Researcher: An arginine sits on a strand in this site, which also takes in a helical face and a loop. The target is a DUF1330 domain-containing protein from Rhodobacterales, and the binder is a nanobody.

Target sequence: MEDEFGQSFVNSPPFHRDGPKRGYWVISIRILDEARYFTYLEAAIDAIDSLGGRMVIRSPEVIVGVGTPKPRLVVVEFGSLADAQKAFEDIAQQTAMLLYEGIAEYDLAIVEGYDDFG

Starting nanobody: QVQLQESGGGVVGPGGSLRLACAFSGRTNESDEQAWFRQTPGEERDFVAAITQLLGTTSYGDFVEGRFTITRDNAKNTVNLQMNFLKPEDTADYYCAAFGGDGGGGFSFYWGQGTQVTVSS

Predicted complex (target, then binder):
């Protein structure tokens, strides 16, 4: 819905965001089967877009500060925590993400964003 | 949207070499990872190689066995696949791919049209 509206956010934003705090999927990934992962990734991108998600971080590699994090990180932004939860329920119901077991190891956390402006 | 152009395919004898190139333009200039795949008729697509934009980290399919090298030329905005010691089983359509940000705040996955590599026995 807010296509190009990431562009509307390129200037310095005010101290607070409009509307409710955003919701996020935070996903860390280790690929087990590259061929199938990249094919699955194309379909996953389409599904995320259709559910109202916006991929705000997609990093095929991380610079490790400490510990042993998984080597890939994806963050998807939704309009609210409730939106993020609903989107995950919809994808889980379709079993598409469960069918990728064996293609990658992943953790998916659903969290609410912090209000930068109080 | 097709913004990838492959070149360098052809026919070569066993043990020979070929260099494939994939030129990126438009939205694919903002990709954070590029890859090569291959496919033979009736089979699933095989992963050949990938390279990341930020650190240049490379990965290869098991069948490559050190014979192929993926490189990125940022000045030309190309990703190249040097293929050495080619075997008849390397005969396939080779596809480049790019994925990452699309300039509009989204994320996109782009495929090239493919280039045929034939290794004659």
């Amino acid at each position: 819905m807010e296509d190009e509206f990431g562009q509307s956010f390129v200037n310095s934003p005010p101290f607070h965001r409009d509307g409710p705090k955003r919701g996020y999927w935070v996903i860390s990934i280790r690929i087990l089967d590259e061929a199938r992962y990249f094919t699955y990734l194309e379909a996953a991108i389409d599904a995320i877009d259709s559910l109202g998600g916006r991929m705000v971080i997609r990093s095929p590699e991380v610079i490790v500060g400490v510990g042993t994090p998984k080597p890939r990180l994806v963050v998807v932004e939704f309009g609210s925590l409730a939106d993020a939860q609903k989107a995950f329920e919809d994808i889980a119901q379709q079993t598409a993400m469960l069918l990728y077991e064996g293609i990658a190891e992943y953790d998916l956390a659903i969290v609410e964003g912090y209000d930068d402006f109080g | 949207q097709v913004q990838l152009q492959e070149s360098g395919g052809g026919v070569v004898g066993p043990g020979g070499s070929l260099r494939l190139a994939c030129a990126f333009s438009g939205r694919t200039n903002e990709s954070d990872e590029q890859a090569w795949f291959r496919q033979t008729p009736g089979e699933e697509r095989d992963f050949v190689a990938a390279i990341t934009q930020l650190l240049g980290t490379t990965s290869y399919g098991d069948f490559v066995e050190g014979r192929f090298t993926i490189t990125r030329d940022n000045a030309k905005n190309t990703v190249n696949l040097q293929m050495n010691f080619l075997k008849p089983e390397d005969t396939a359509d080779y596809y480049c791919a790019a994925f990452g940000g699309d300039g509009g705040g989204g994320f996109s996955f782009y495929w090239g049209q493919g280039t045929q590599v034939t290794v004659s026995s």

How do they meet?

Modeller: The structures and every rise or fall in binding are computed predictions, unconfirmed by measurement. That arginine, target Arg58, forms salt bridges with binder Asp32 and Glu33 in CDR1. CDR2 hydrogen-bonds to Glu61 in the target's loop, while CDR3 and framework residues cover the helical face around target Phe38 and Glu42.

Researcher: What comes of tyrosine in place of both Glu33 and CDR3's Gly103 in the binder?

Modeller: Predicted affinity is far lower, and no reliable binding arrangement emerges. Glu33 bridges target Arg58 and Arg72, whereas Gly103 has no lasting contact. Losing the negative charge is a plausible cause, though the replacements are not separated.

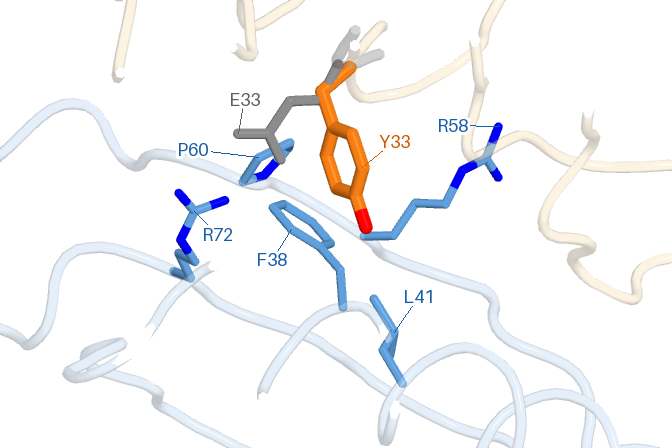
Tyrosine in place of binder Glu33, with the old side chain gray, the new one orange, and target residues including Arg58 and Arg72 blue. Here and below, any dashes link polar atoms that lie close in one sampled model; the text goes by what most predictions agree on, which may be fewer bonds.

Researcher: And aspartate in place of Glu33, asparagine in place of Thr52 and serine in place of Gly105?

Modeller: This mutant is far inferior by the score, its placement uncertain. Aspartate keeps the charge but may be too short for both arginines. CDR2's Thr52 also has contacts to lose, with target Pro60 and Glu61, while CDR3's Gly105 only grazes the target.

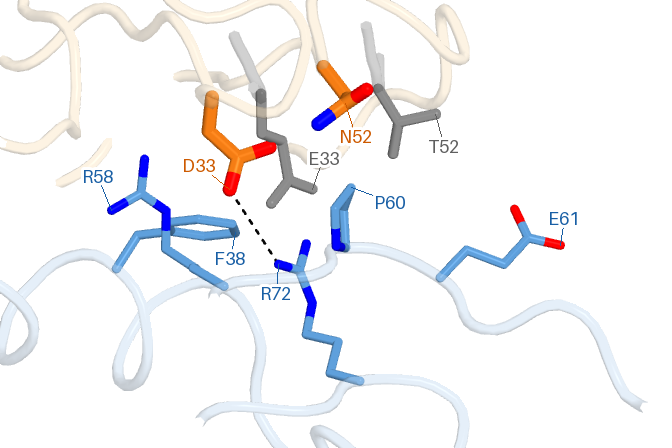
Aspartate in place of binder Glu33 and asparagine in place of Thr52, with target Arg58, Glu61 and Arg72.

Researcher: What about histidine in place of Gly104?

Modeller: It is predicted to be harmless but no help, so the baseline stands. Neither residue holds a contact with the target from this CDR3 position.

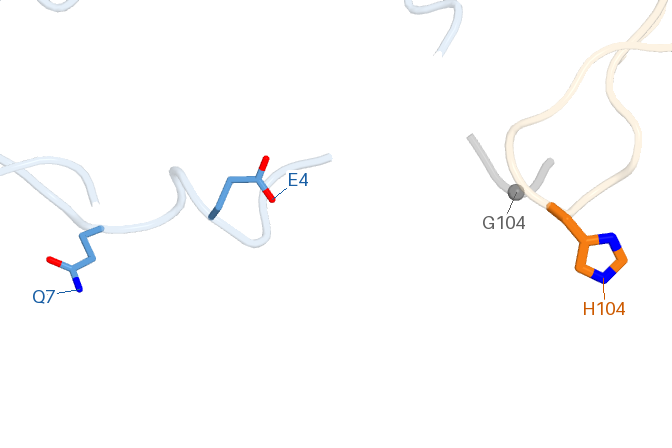
Histidine in place of binder Gly104, with target Glu4 and Gln7.

Researcher: Threonine in place of Leu55, with isoleucine in place of Ser108?

Modeller: The pair is expected to hurt. In CDR2, Thr55 still hydrogen-bonds to target Glu61, but the backbone bonds from binder positions 54 and 55 disappear, perhaps outweighing a new contact between binder Ala50 and target Phe38. Position 108 in CDR3 stays unengaged.

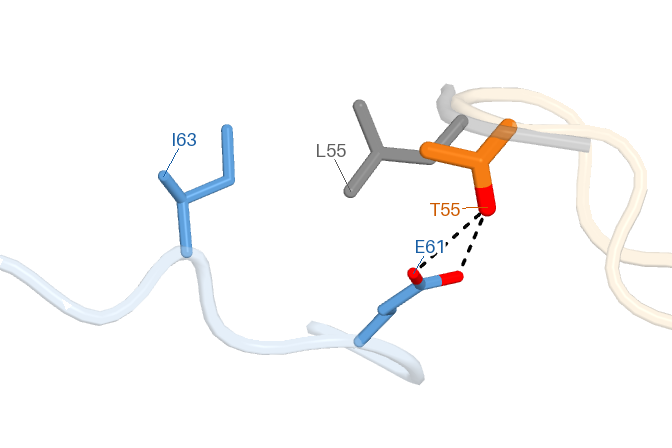
Threonine in place of binder Leu55, with target Glu61 and Ile63.

Researcher: How does asparagine in place of Gly104 fare?

Modeller: Predicted affinity is about the same. Like histidine, asparagine finds no steady partner on the target, and glycine stays.

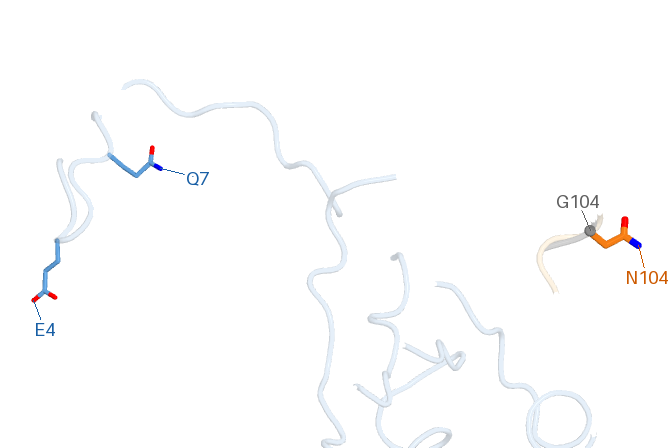
Asparagine in place of binder Gly104, with target Glu4 and Gln7.

Researcher: And threonine in place of Leu55 with valine in place of Phe99?

Modeller: The mutant is about level by the score and is not kept. In CDR3, the smaller valine retains target Arg58 but lets go of Phe38. Thr55 hydrogen-bonds to target Glu61, while binder Thr57 stops doing so. The contacts do not explain why these losses cost so little.

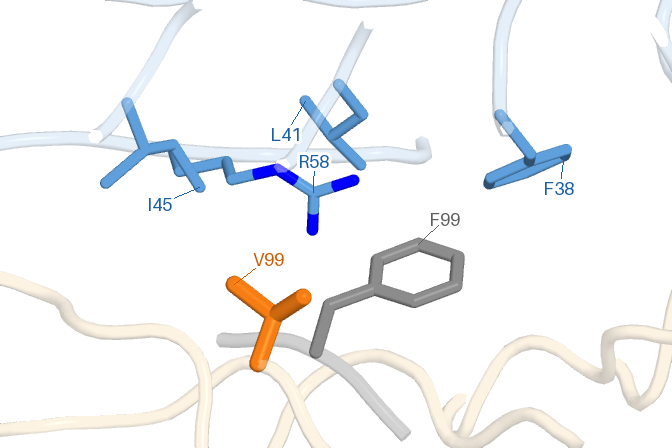
Valine in place of binder Phe99, with target Phe38 and Arg58.

Researcher: What does alanine in place of Leu54 do?

Modeller: The modelled interface improves, and this becomes the baseline. Leu54 in CDR2 rests against target Glu61 and bonds to it through the backbone, whereas alanine hardly reaches it. The contacts offer no reason for the gain.

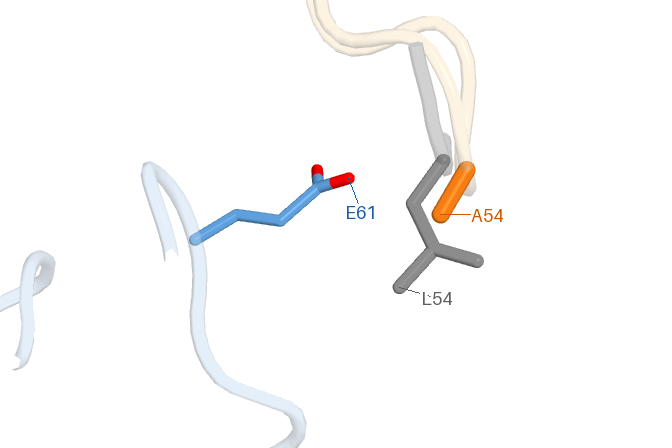
Alanine in place of binder Leu54, with target Glu61.

Researcher: Isoleucine in place of Thr52, with leucine in place of Phe99?

Modeller: Together they are predicted to be very harmful, leaving no trustworthy complex. Isoleucine lacks the hydroxyl that probably makes Thr52's bond to target Glu61. Phe99 lies against target Phe38 in this baseline, so its replacement may also contribute.

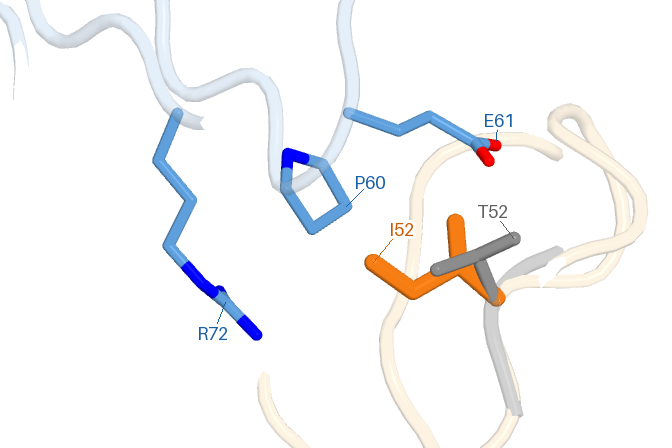
Isoleucine in place of binder Thr52, overlaid on the baseline's pose, with target Pro60, Glu61 and Arg72.

Researcher: What about aspartate in place of Glu33, tyrosine in place of Thr57 and proline in place of Phe107?

Modeller: Predicted affinity is much lower, and the binder cannot be placed with confidence. At risk are Glu33's salt bridges, the bond from CDR2's Thr57 to target Glu61, and the packing of CDR3's Phe107 against target Ile45, Met55 and Arg58. Any of these could matter.

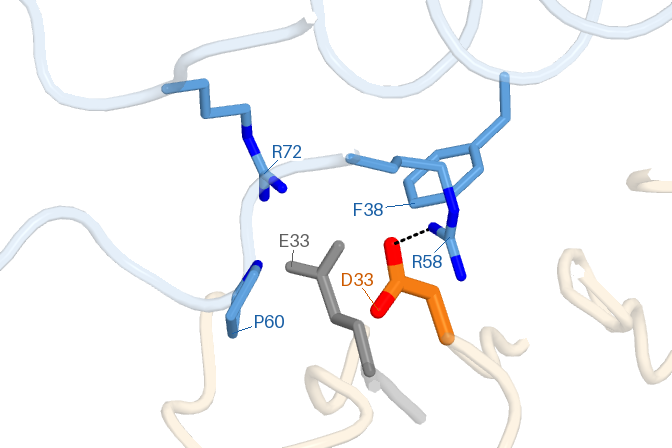
Aspartate in place of binder Glu33, with target Arg58 and Arg72.

Researcher: And arginine in place of Gly106, with valine in place of both Phe107 and Phe109?

Modeller: This mutant is superior by the score, and all three CDR3 replacements enter the baseline. Where glycine has no regular partner, Arg106 forms a salt bridge with Asp49 on the target's helical face. Val107 gives up target Ile45, and Val109 keeps only target Glu42, losing Leu41 and Ile45. The new charge pair may outweigh the reduced packing, but it is not tested alone.

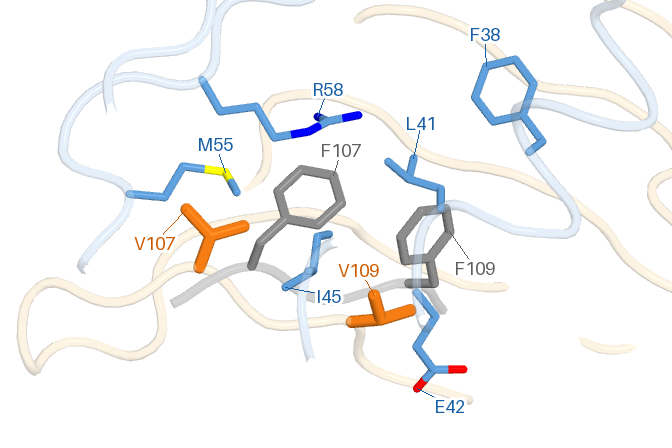
Valine in place of binder Phe107 and Phe109, with target Leu41, Glu42, Ile45 and Met55.

Researcher: Threonine in place of Leu55, leucine in place of Val107 and phenylalanine in place of Val109?

Modeller: The modelled interface deteriorates. Yet Leu107 adds target Ile45, Phe109 adds target Leu41, and Thr55 gains a hydrogen bond to target Glu61. Those added contacts leave the decline unexplained.

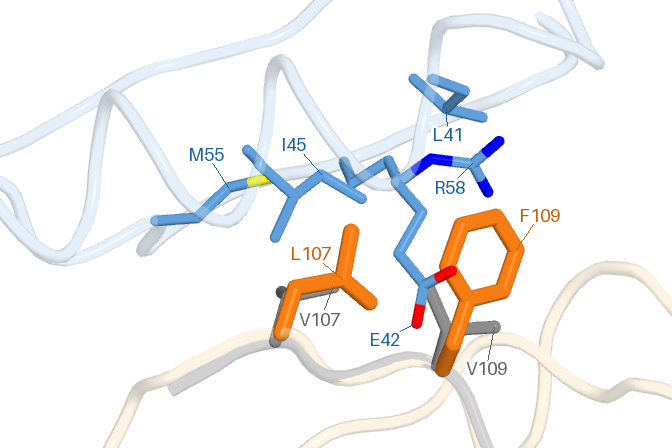
Leucine in place of binder Val107 and phenylalanine in place of Val109, with target Leu41, Ile45 and Met55.

Researcher: What of valine in place of Phe99 with phenylalanine in place of Val109?

Modeller: The combination is expected to help, and both carry forward. Val99 keeps target Arg58 but releases Phe38 and Leu41, while Phe109 picks up Leu41. Binder Val107 also parts from Arg58. Perhaps the ring suits the helical face better from position 109, though neither replacement can take sole credit.

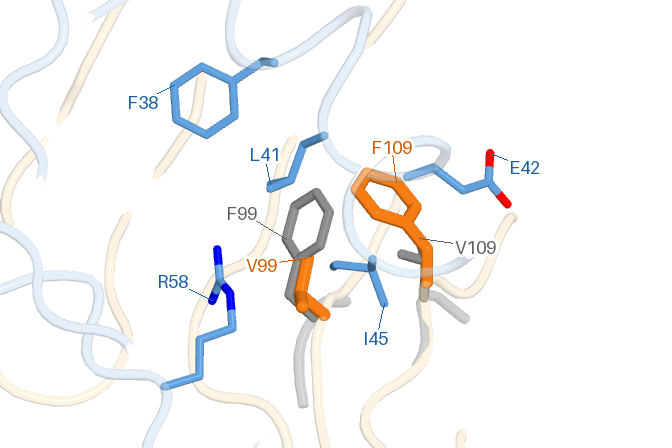
Valine in place of binder Phe99 and phenylalanine in place of Val109, with target Phe38, Leu41, Glu42 and Arg58.

Researcher: Glycine in place of Ala50, with arginine in place of Leu55?

Modeller: Predicted affinity is lower. Arg55 preserves leucine's contacts with target Glu61. Elsewhere in CDR2, Gly50 loses target Phe38 and Ser59 loses target Glu34. Binder Phe109 now reaches Phe38, but that may not make up for the missing methyl group.

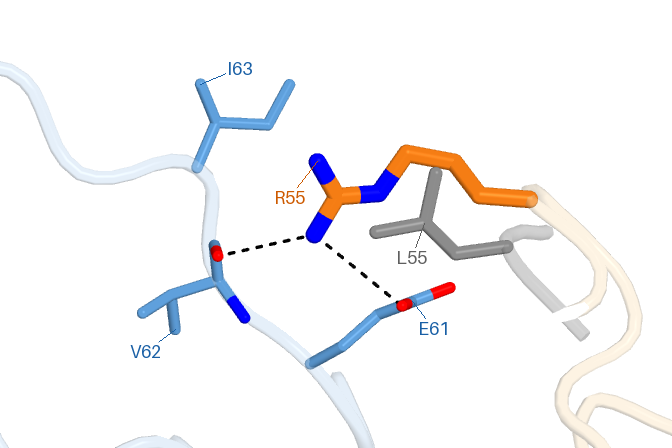
Arginine in place of binder Leu55, with target Glu61, Val62 and Ile63.

Researcher: How about proline in place of Val107?

Modeller: It is predicted to be harmful. Proline adds target Ile45 and Arg58 to valine's contact with Met55. Binder Gly105 gains a backbone bond to Met55, and Arg106 a salt bridge to target Asp46. However, binder Phe47 and Ala50 leave target Phe38, and Ser59 leaves target Glu34. A stiffer CDR3 may fit locally at that patch's expense.

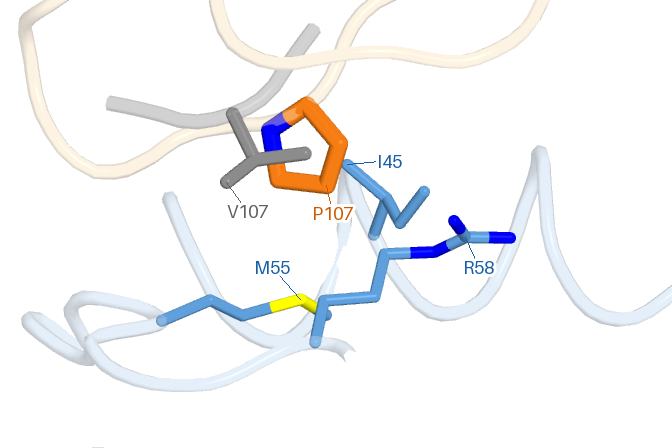
Proline in place of binder Val107, with target Ile45, Met55 and Arg58.

Researcher: Leucine in place of Asp32, glutamine in place of Glu33 and isoleucine in place of Val107?

Modeller: These are expected to hurt badly, and no dependable pose results. Both acids facing target Arg58 become neutral, which seems a likelier cause than enlarging the side chain against target Met55.

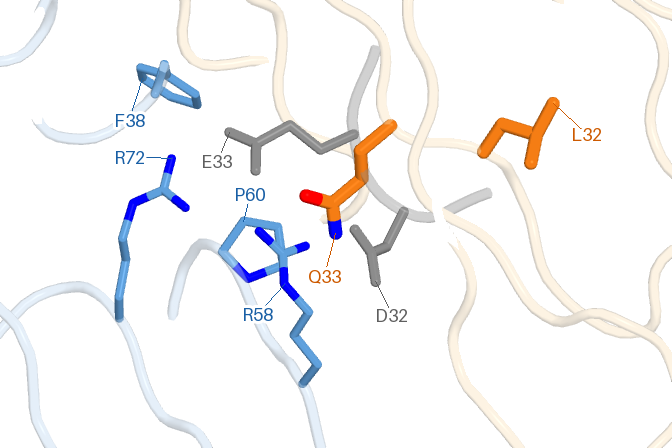
Leucine in place of binder Asp32 and glutamine in place of Glu33, overlaid on the baseline's pose, with target Arg58, Pro60 and Arg72.

Researcher: And aspartate in place of Glu33, serine in place of Ala50 and tyrosine in place of Phe109?

Modeller: By the score it is far inferior, with no clear binding geometry. Shortening Glu33 may again weaken its salt bridges. The other replacements bring hydroxyls to positions facing the target's nonpolar Phe38 and Leu41, another possible cost.

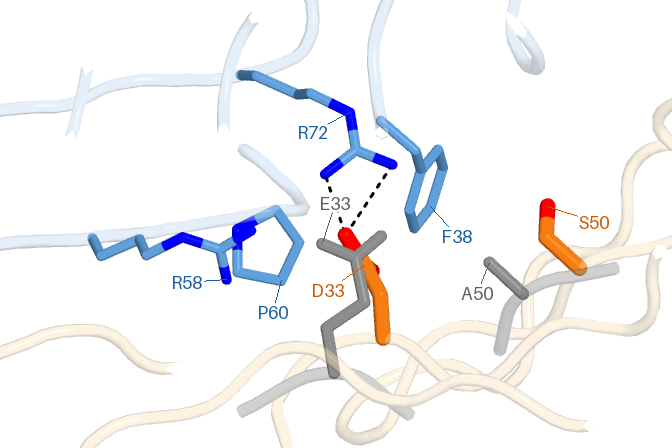
Aspartate in place of binder Glu33 and serine in place of Ala50, with target Phe38, Arg58 and Arg72.

Researcher: What happens with glycine in place of both Ala50 and Ser59?

Modeller: The modelled interface deteriorates sharply. Both positions lose target Phe38, and Gly59 only brushes target Glu34. Removing these small side chains probably leaves gaps and may loosen CDR2.

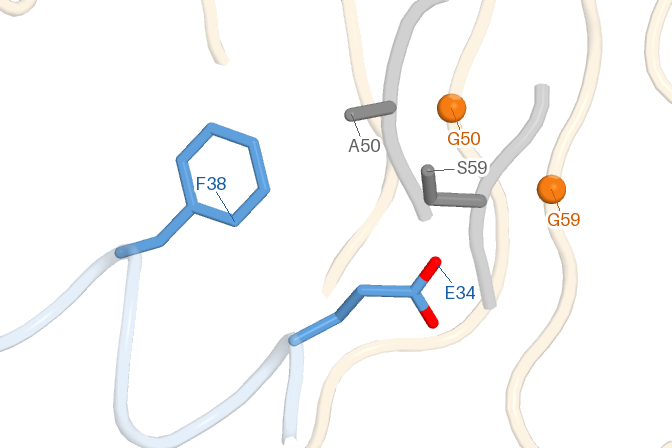
Glycine in place of binder Ala50 and Ser59, with target Glu34 and Phe38.

Researcher: Which design comes out best overall?

Modeller: The one with alanine in place of Leu54, valine in place of Phe99, arginine in place of Gly106 and valine in place of Phe107. Its predicted affinity is far higher than the starting design's, and its interface is modelled with confidence.

Final nanobody: QVQLQESGGGVVGPGGSLRLACAFSGRTNESDEQAWFRQTPGEERDFVAAITQALGTTSYGDFVEGRFTITRDNAKNTVNLQMNFLKPEDTADYYCAAVGGDGGGRVSFYWGQGTQVTVSS

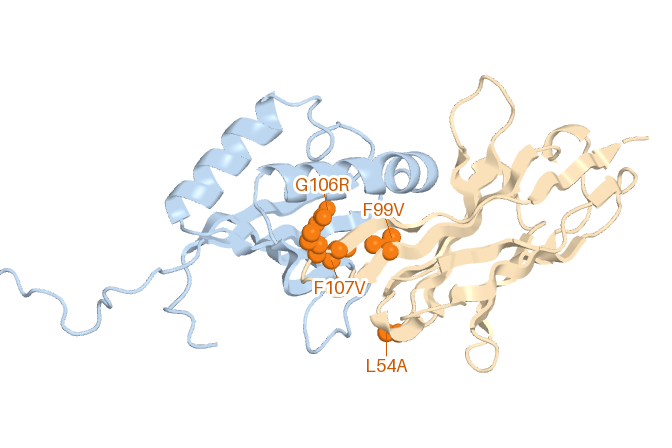
The whole final complex, with the target pale blue, the binder pale orange, and side chains that differ from the start as orange spheres.

Researcher: So what does this target want from a binder?

Modeller: The predictions favor acids at binder positions 32 and 33 facing target Arg58, with glutamate at 33 also reaching Arg72. Every mutant replacing Glu33 fares far worse, although each carries other changes. They also favor hydrogen bonds to target Glu61 from binder Thr52, Thr57 and the Leu55 backbone, with alanine rather than leucine at 54.

On the helical face, the favored binder surrounds target Phe38 with the framework rings of Phe37 and Phe47 and the small side chains of Ala50 and Ser59. Its Phe109 and Trp111 meet target Glu42, and Arg106 pairs with target Asp49. In that setting, valines suffice at 99 and 107.

The predictions argue against shortening or neutralizing Glu33, losing the hydroxyl at 52, stripping 50 and 59 to glycine, or putting proline at 107. Extra contacts elsewhere are not expected to help if they cost the packing around target Phe38 and Glu34.